The target is Prp, a ribosomal processing cysteine protease from Ruminococcus. The site combines a helical surface with neighbouring strands and a loop. The binder is a 117-residue nanobody.

Target sequence: MTKVDFLLHDGLITGFTITDHAEYGEEGSDILCAAISSAAYMTVNTITDILGIVVGVEVKDGYMEVKLEEEDAPKAKTILDGFQLHIQGLKEEYDEFIKIKISEV

Starting nanobody: EVQLVESGGGLVQPGGSLRLSCVGSGRDFRIIGAGWYRQAPGQEPEFLARIGVRGRTTYADSVKGRFTISRDLAKSTVYLQMDYLKPEDTAVYYCNAKFLRSDDDAWGQGTQVTVSS

All structures and binding outcomes here are computed rather than measured. Numbering is sequential along each chain and follows no antibody scheme. Each variant is compared with its parent, the best design so far, and replacements are always in the binder.

## Variant 1

Is the p.Asp105Pro variant a stronger binder?

Prediction: No, it binds about as well. Neither residue makes steady target contact from this CDR3 position. Binder Arg50 loses its salt bridge to target Glu92, while binder Arg54 settles against target Gly89. The parent stays.

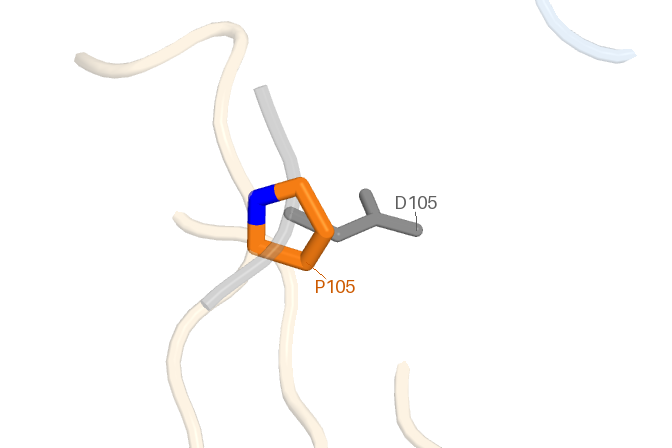
p.Asp105Pro, old side chain gray and new orange, with no target residues (blue in other close-ups) near enough to draw. These views use one predicted model apiece and draw its polar contacts as dashes; a bond that most other predictions lack is treated as absent in the text.

## Variant 2

Is the p.Phe29Tyr variant predicted to bind more strongly?

Prediction: No, it appears comparable. Neither ring engages the target from CDR1, so the added hydroxyl finds no partner there. The parent stays.

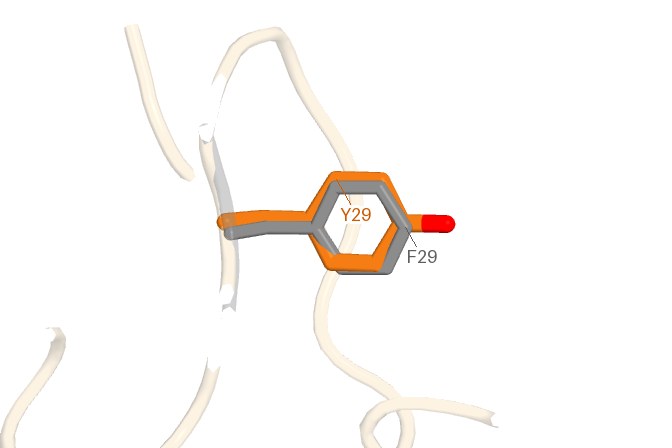
p.Phe29Tyr, with no target residue within drawing range.

## Variant 3

Should I prioritize p.Asp28Tyr with p.Ile32Leu and p.Arg101Lys?

Prediction: No, binding falls sharply, and no reliable complex emerges. In the parent, CDR1's Asp28 grazes target Gly11, and Ile32 rests on target Leu85 and Gln88. CDR3's Arg101 lies against target Leu8 and Ile13, forms a salt bridge with Asp81, and hydrogen-bonds to Gln84 and the Gly11 backbone. Lysine keeps the charge but may not span those partners, though any of the replacements could be responsible.

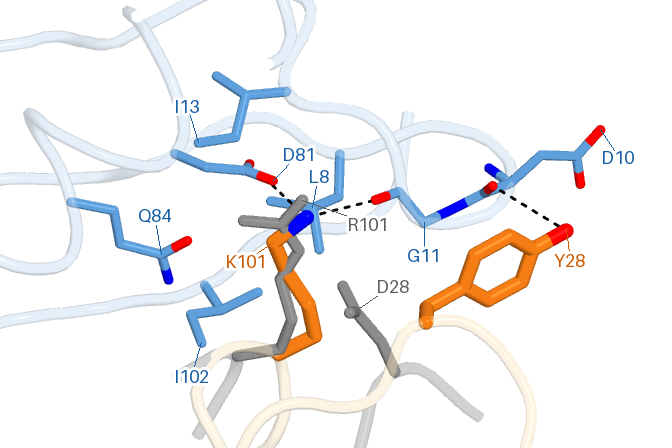
p.Arg101Lys and p.Asp28Tyr near target Leu8, Gly11, Ile13, Asp81 and Gln84.

## Variant 4

Is the p.Arg101Tyr, p.Asp103Glu variant a stronger binder?

Prediction: No, it is weaker, and the parent stays. Tyr101 hydrogen-bonds to target Lys77 and Asp81, but arginine's salt bridge and bonds to Gly11 and Gln84 disappear. Glu103, also in CDR3, trades aspartate's contact with target Ile100 for Lys101 and Ile102, bonding to the latter's backbone. Losing arginine's network plausibly outweighs that gain.

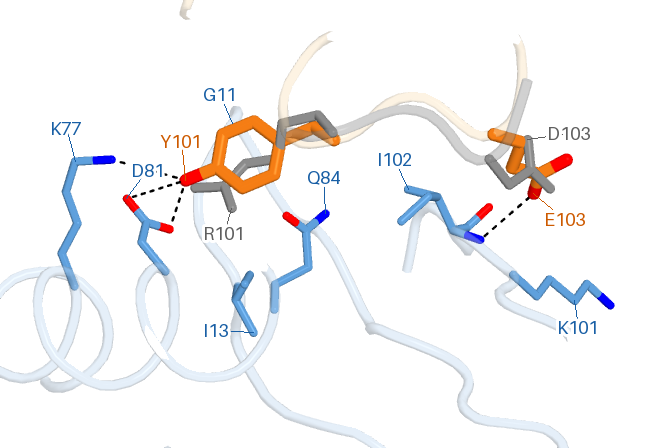
p.Arg101Tyr and p.Asp103Glu beside target Lys77, Asp81, Lys101 and Ile102.

## Variant 5

Is the p.Asp103His variant predicted to bind more strongly?

Prediction: No, it appears far weaker and has no dependable pose. The parent's Asp103 touches target Ile100, on a strand that also carries Lys101. A bulkier ring without negative charge probably suits this spot poorly.

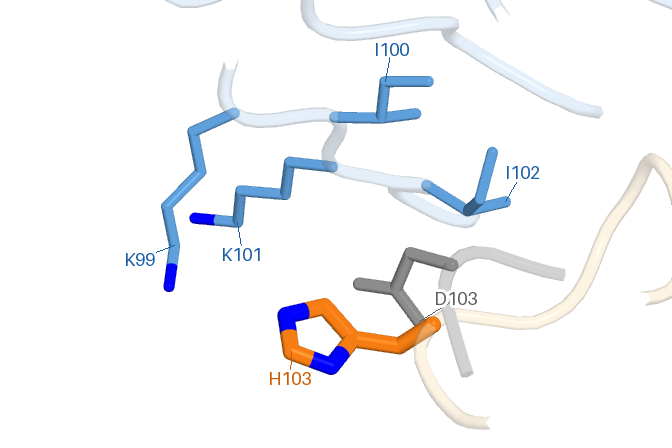
p.Asp103His overlaid on the parent's pose, near target Lys99, Ile100, Lys101 and Ile102.

## Variant 6

Should I prioritize p.Gly52Asp with p.Arg101Tyr?

Prediction: No, binding drops steeply, and the model cannot place the binder confidently. Gly52 in CDR2 lies just beside target Glu92, where aspartate could be repelled. Arginine's salt bridge is also removed, so the cause is unresolved.

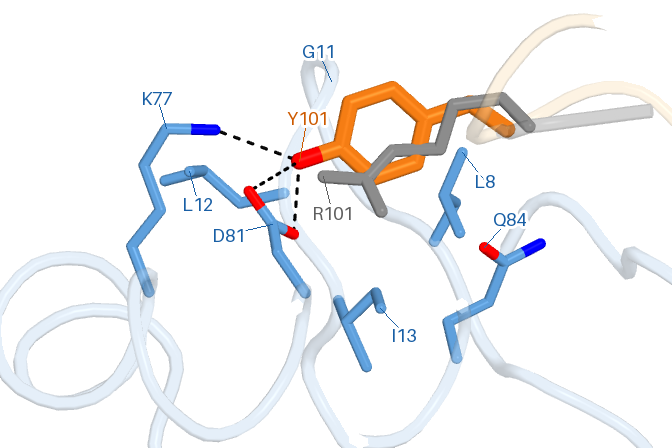
p.Arg101Tyr among target Leu8, Gly11, Ile13, Lys77, Asp81 and Gln84.

## Variant 7

Is the p.Gly52Leu, p.Phe99Ser variant a stronger binder?

Prediction: No, it is much weaker, with no settled pose. Both side chains tried at 52 may crowd the space glycine leaves near target Glu92, but neither is tested alone. Binder Phe99 only brushes target Gln88, though its ring could support CDR3's shape.

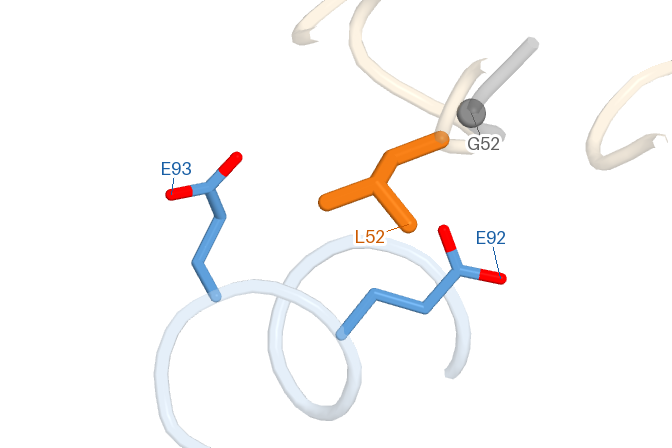
p.Gly52Leu near target Glu92 and Glu93.

## Variant 8

Is the p.Gly33Ser, p.Asp103Glu variant predicted to bind more strongly?

Prediction: Yes, it appears stronger and becomes the parent. Ser33 in CDR1 lightly touches target Glu92, where glycine had no steady contact. The longer Glu103 again leaves target Ile100 for Lys101 and Ile102, with a backbone hydrogen bond to Ile102. Binder Arg30 gains a salt bridge to target Asp81, while Arg50 loses its bridge to Glu92. Neither replacement is isolated, but the result suggests Tyr101 was the liability in variant 4.

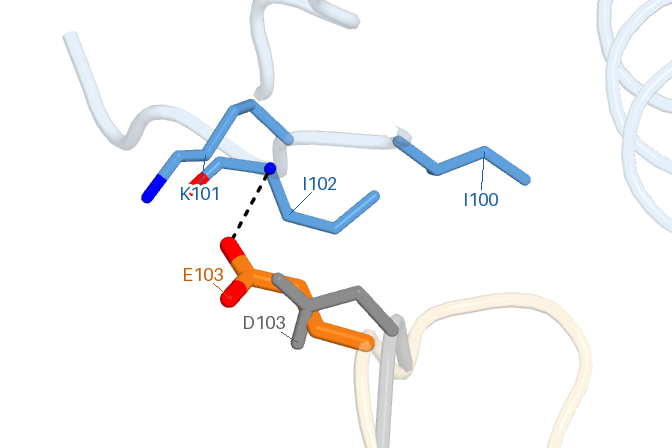
p.Asp103Glu beside target Ile100, Lys101 and Ile102.

## Variant 9

Should I prioritize p.Ala34Gly with p.Ser102Ala and p.Asp105Pro?

Prediction: Yes, binding rises, and this becomes the parent. Binder positions 34 and 105 make no steady target contact before or after. Ala102 keeps serine's hydrogen bond to target Gln88, which uses the binder backbone and needs no hydroxyl. Binder Lys98 gains a bond to Gln88, perhaps through a subtle change in loop shape. No single replacement can take the credit.

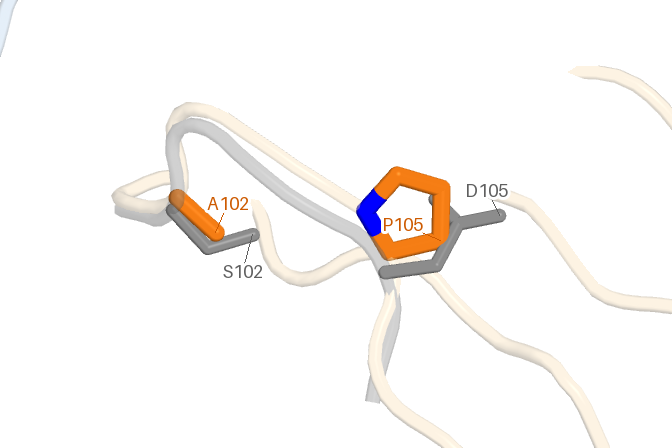
p.Ser102Ala and p.Asp105Pro, with no target residue close enough to show.

## Variant 10

Is the p.Lys98Leu, p.Arg101Tyr variant a stronger binder?

Prediction: No, it is far weaker. Leucine cannot make lysine's hydrogen bond to target Gln88, and binder Leu100 loses its backbone bond to the same residue. Tyr101 again hydrogen-bonds to target Lys77 and Asp81 but forms no salt bridge. Both replacements may contribute, and the parent stays.

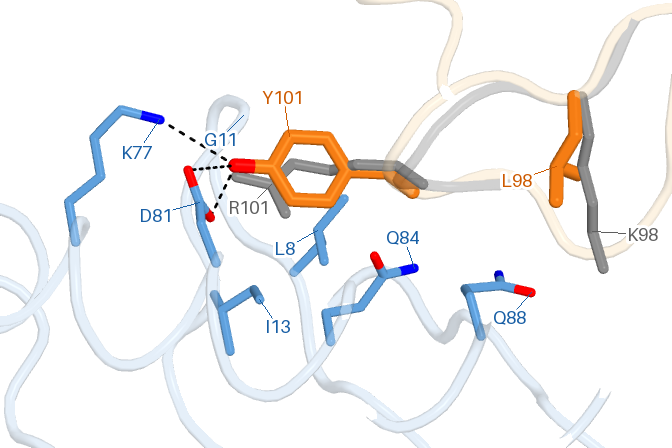
p.Arg101Tyr and p.Lys98Leu near target Lys77, Asp81, Gln84 and Gln88.

## Variant 11

Is the p.Phe29Tyr variant of the current parent predicted to bind more strongly?

Prediction: No, it appears comparable. Both rings again lack steady target contact, and the replacement is not kept.

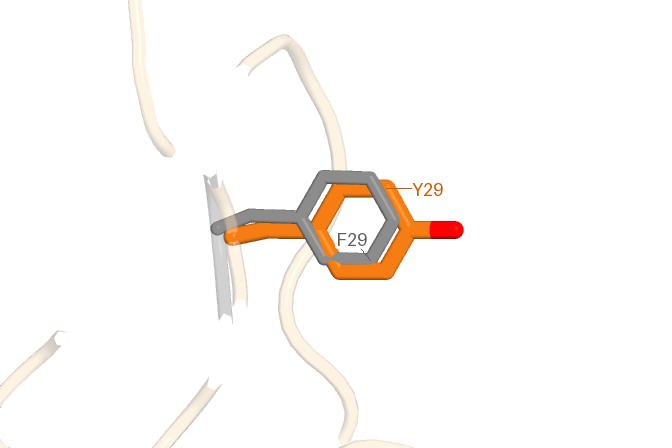
p.Phe29Tyr, with no target residue near enough to appear.

## Variant 12

Should I prioritize p.Asp104Glu?

Prediction: No particular reason; binding is about unchanged. This CDR3 side chain keeps its charge and engages the target at neither length. The parent stays.

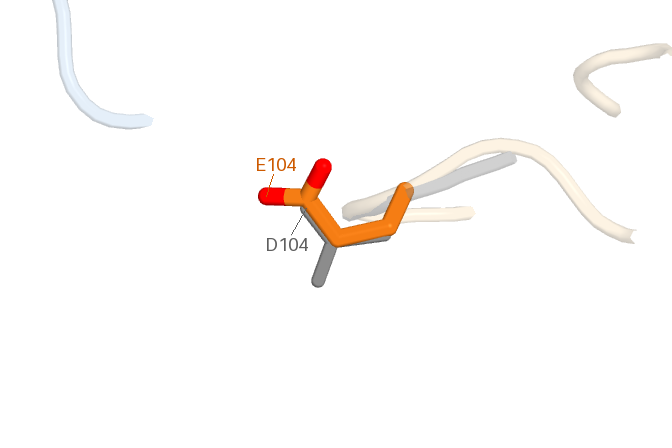
p.Asp104Glu, with no target residue within drawing range.

## Variant 13

Is the p.Glu103Gln variant a stronger binder?

Prediction: No, it is weaker and is dropped. Glutamine preserves the packing against target Lys101 and Ile102 and the bond to the Ile102 backbone, so the contacts do not explain the loss. Negative charge near target Lys101 may help even without a salt bridge.

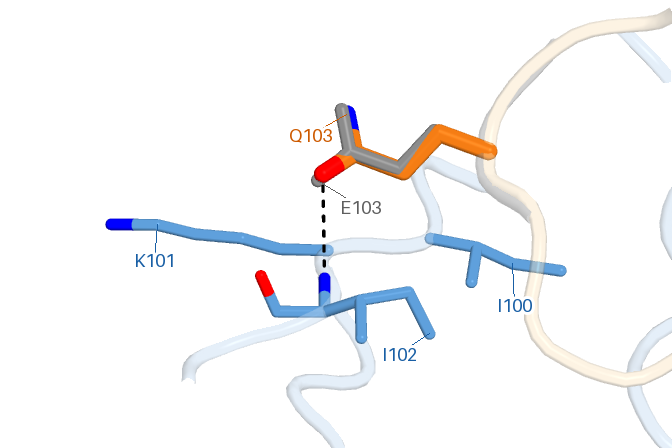
p.Glu103Gln beside target Ile100, Lys101 and Ile102.

## Variant 14

Is the p.Arg101Tyr, p.Ala102Glu variant predicted to bind more strongly?

Prediction: No, it appears much weaker. Tyr101 bonds to target Lys77, Asp81 and Gln84 but lacks arginine's salt bridge and Gly11 bond. Glu102 only skims target Gln88 and Ile102, and binder positions 100 and 102 both lose their backbone bonds to Gln88. The larger side chains may displace CDR3. The parent stays.

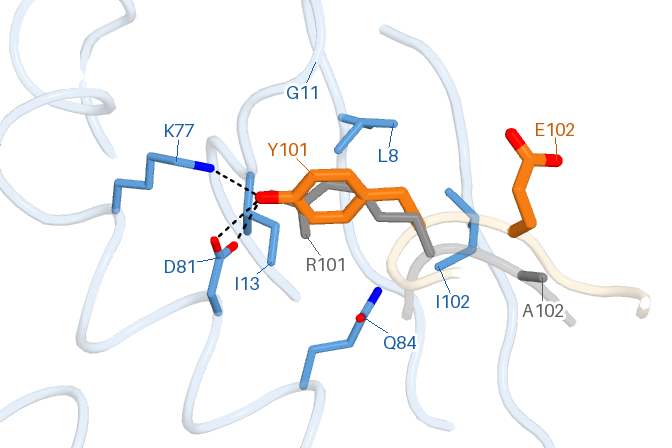
p.Arg101Tyr and p.Ala102Glu near target Lys77, Asp81, Gln84 and Ile102.

## Variant 15

Should I prioritize p.Arg30Gly with p.Glu103Tyr?

Prediction: No, binding falls heavily, and the pose is uncertain. Glycine removes a CDR1 salt bridge to target Asp81. Tyrosine puts a neutral ring where glutamate meets target Lys101 and Ile102, recalling histidine in variant 5. Either change could be costly.

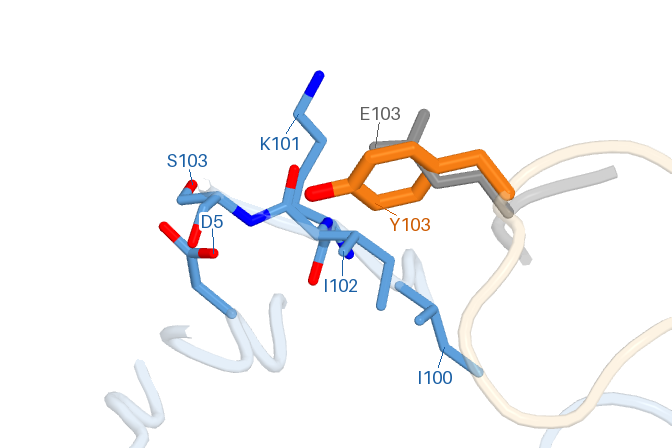
p.Glu103Tyr overlaid on the parent's pose, near target Ile100, Lys101 and Ile102.

## Variant 16

Is the p.Asp28Gly variant a stronger binder?

Prediction: Yes, it is stronger and becomes the parent. Aspartate only grazes target Gly11, and glycine makes no steady contact, so no new interaction explains the gain. Shedding an unpaired charge or freeing the CDR1 backbone might help.

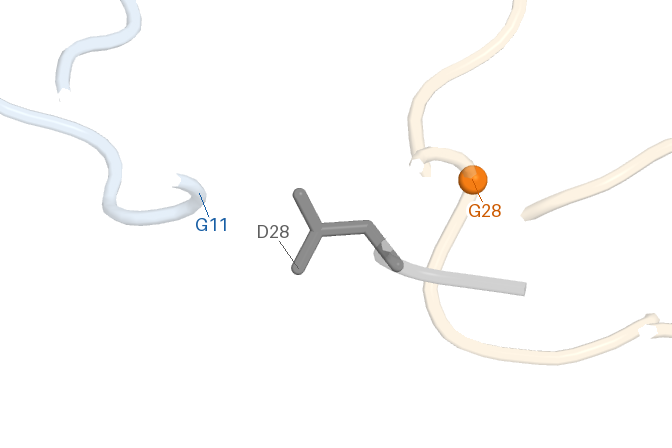
p.Asp28Gly near target Gly11.

## Variant 17

Is the p.Ile32Gly, p.Phe99Leu variant predicted to bind more strongly?

Prediction: No, it appears far weaker, without a trustworthy pose. Glycine removes the hydrophobic side chain resting on target Leu85 and Gln88, while leucine replaces the ring beside Gln88. Lost packing is a plausible cause, but the effects cannot be separated.

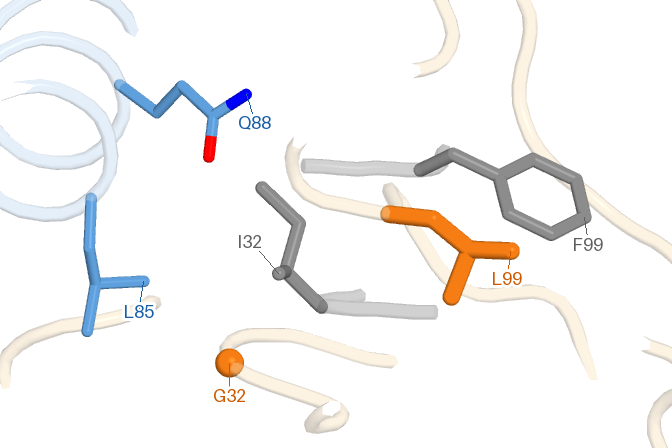
p.Ile32Gly and p.Phe99Leu near target Leu85 and Gln88.

## What the target wants

Variant 16 is the best design overall, predicted to bind far better than the start and with a confidently modelled interface. It carries p.Asp28Gly, p.Gly33Ser, p.Ala34Gly, p.Ser102Ala, p.Asp103Glu and p.Asp105Pro.

Final nanobody: EVQLVESGGGLVQPGGSLRLSCVGSGRGFRIISGGWYRQAPGQEPEFLARIGVRGRTTYADSVKGRFTISRDLAKSTVYLQMDYLKPEDTAVYYCNAKFLRAEDPAWGQGTQVTVSS

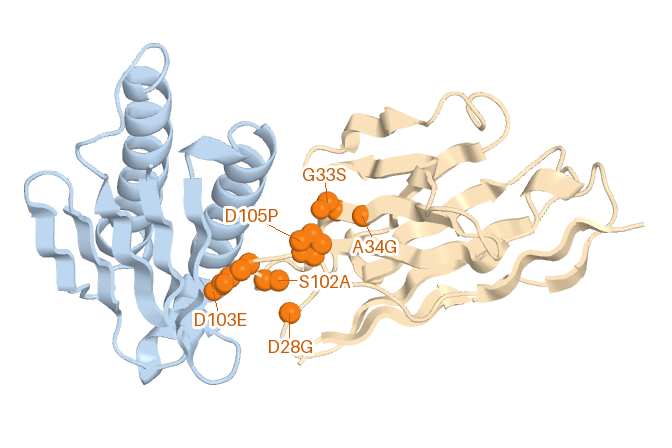
The final complex, target pale blue and binder pale orange, with side chains that differ from the start as orange spheres.

The predictions favor hydrophobic binder residues Ile32, Val53 and Leu100 around target Leu85, with Arg56 pairing with target Glu93. Target Gln88 takes hydrogen bonds from binder Lys98 and the backbone at 100 and 102, where a small residue such as Ala102 fits. Binder Arg101 links target Asp81, Gln84 and Gly11; every variant replacing it fares worse, although none changes it alone. At binder position 103, the predictions favor glutamate, combining reach to the target strand with negative charge, and at 28 they favor glycine.

They argue against rings or neutral side chains at binder position 103 and, less conclusively, against enlarging Gly52 or Ala102 or replacing Arg30, Ile32, Lys98 or Phe99. Conservative changes at 29 and 104 make little predicted difference.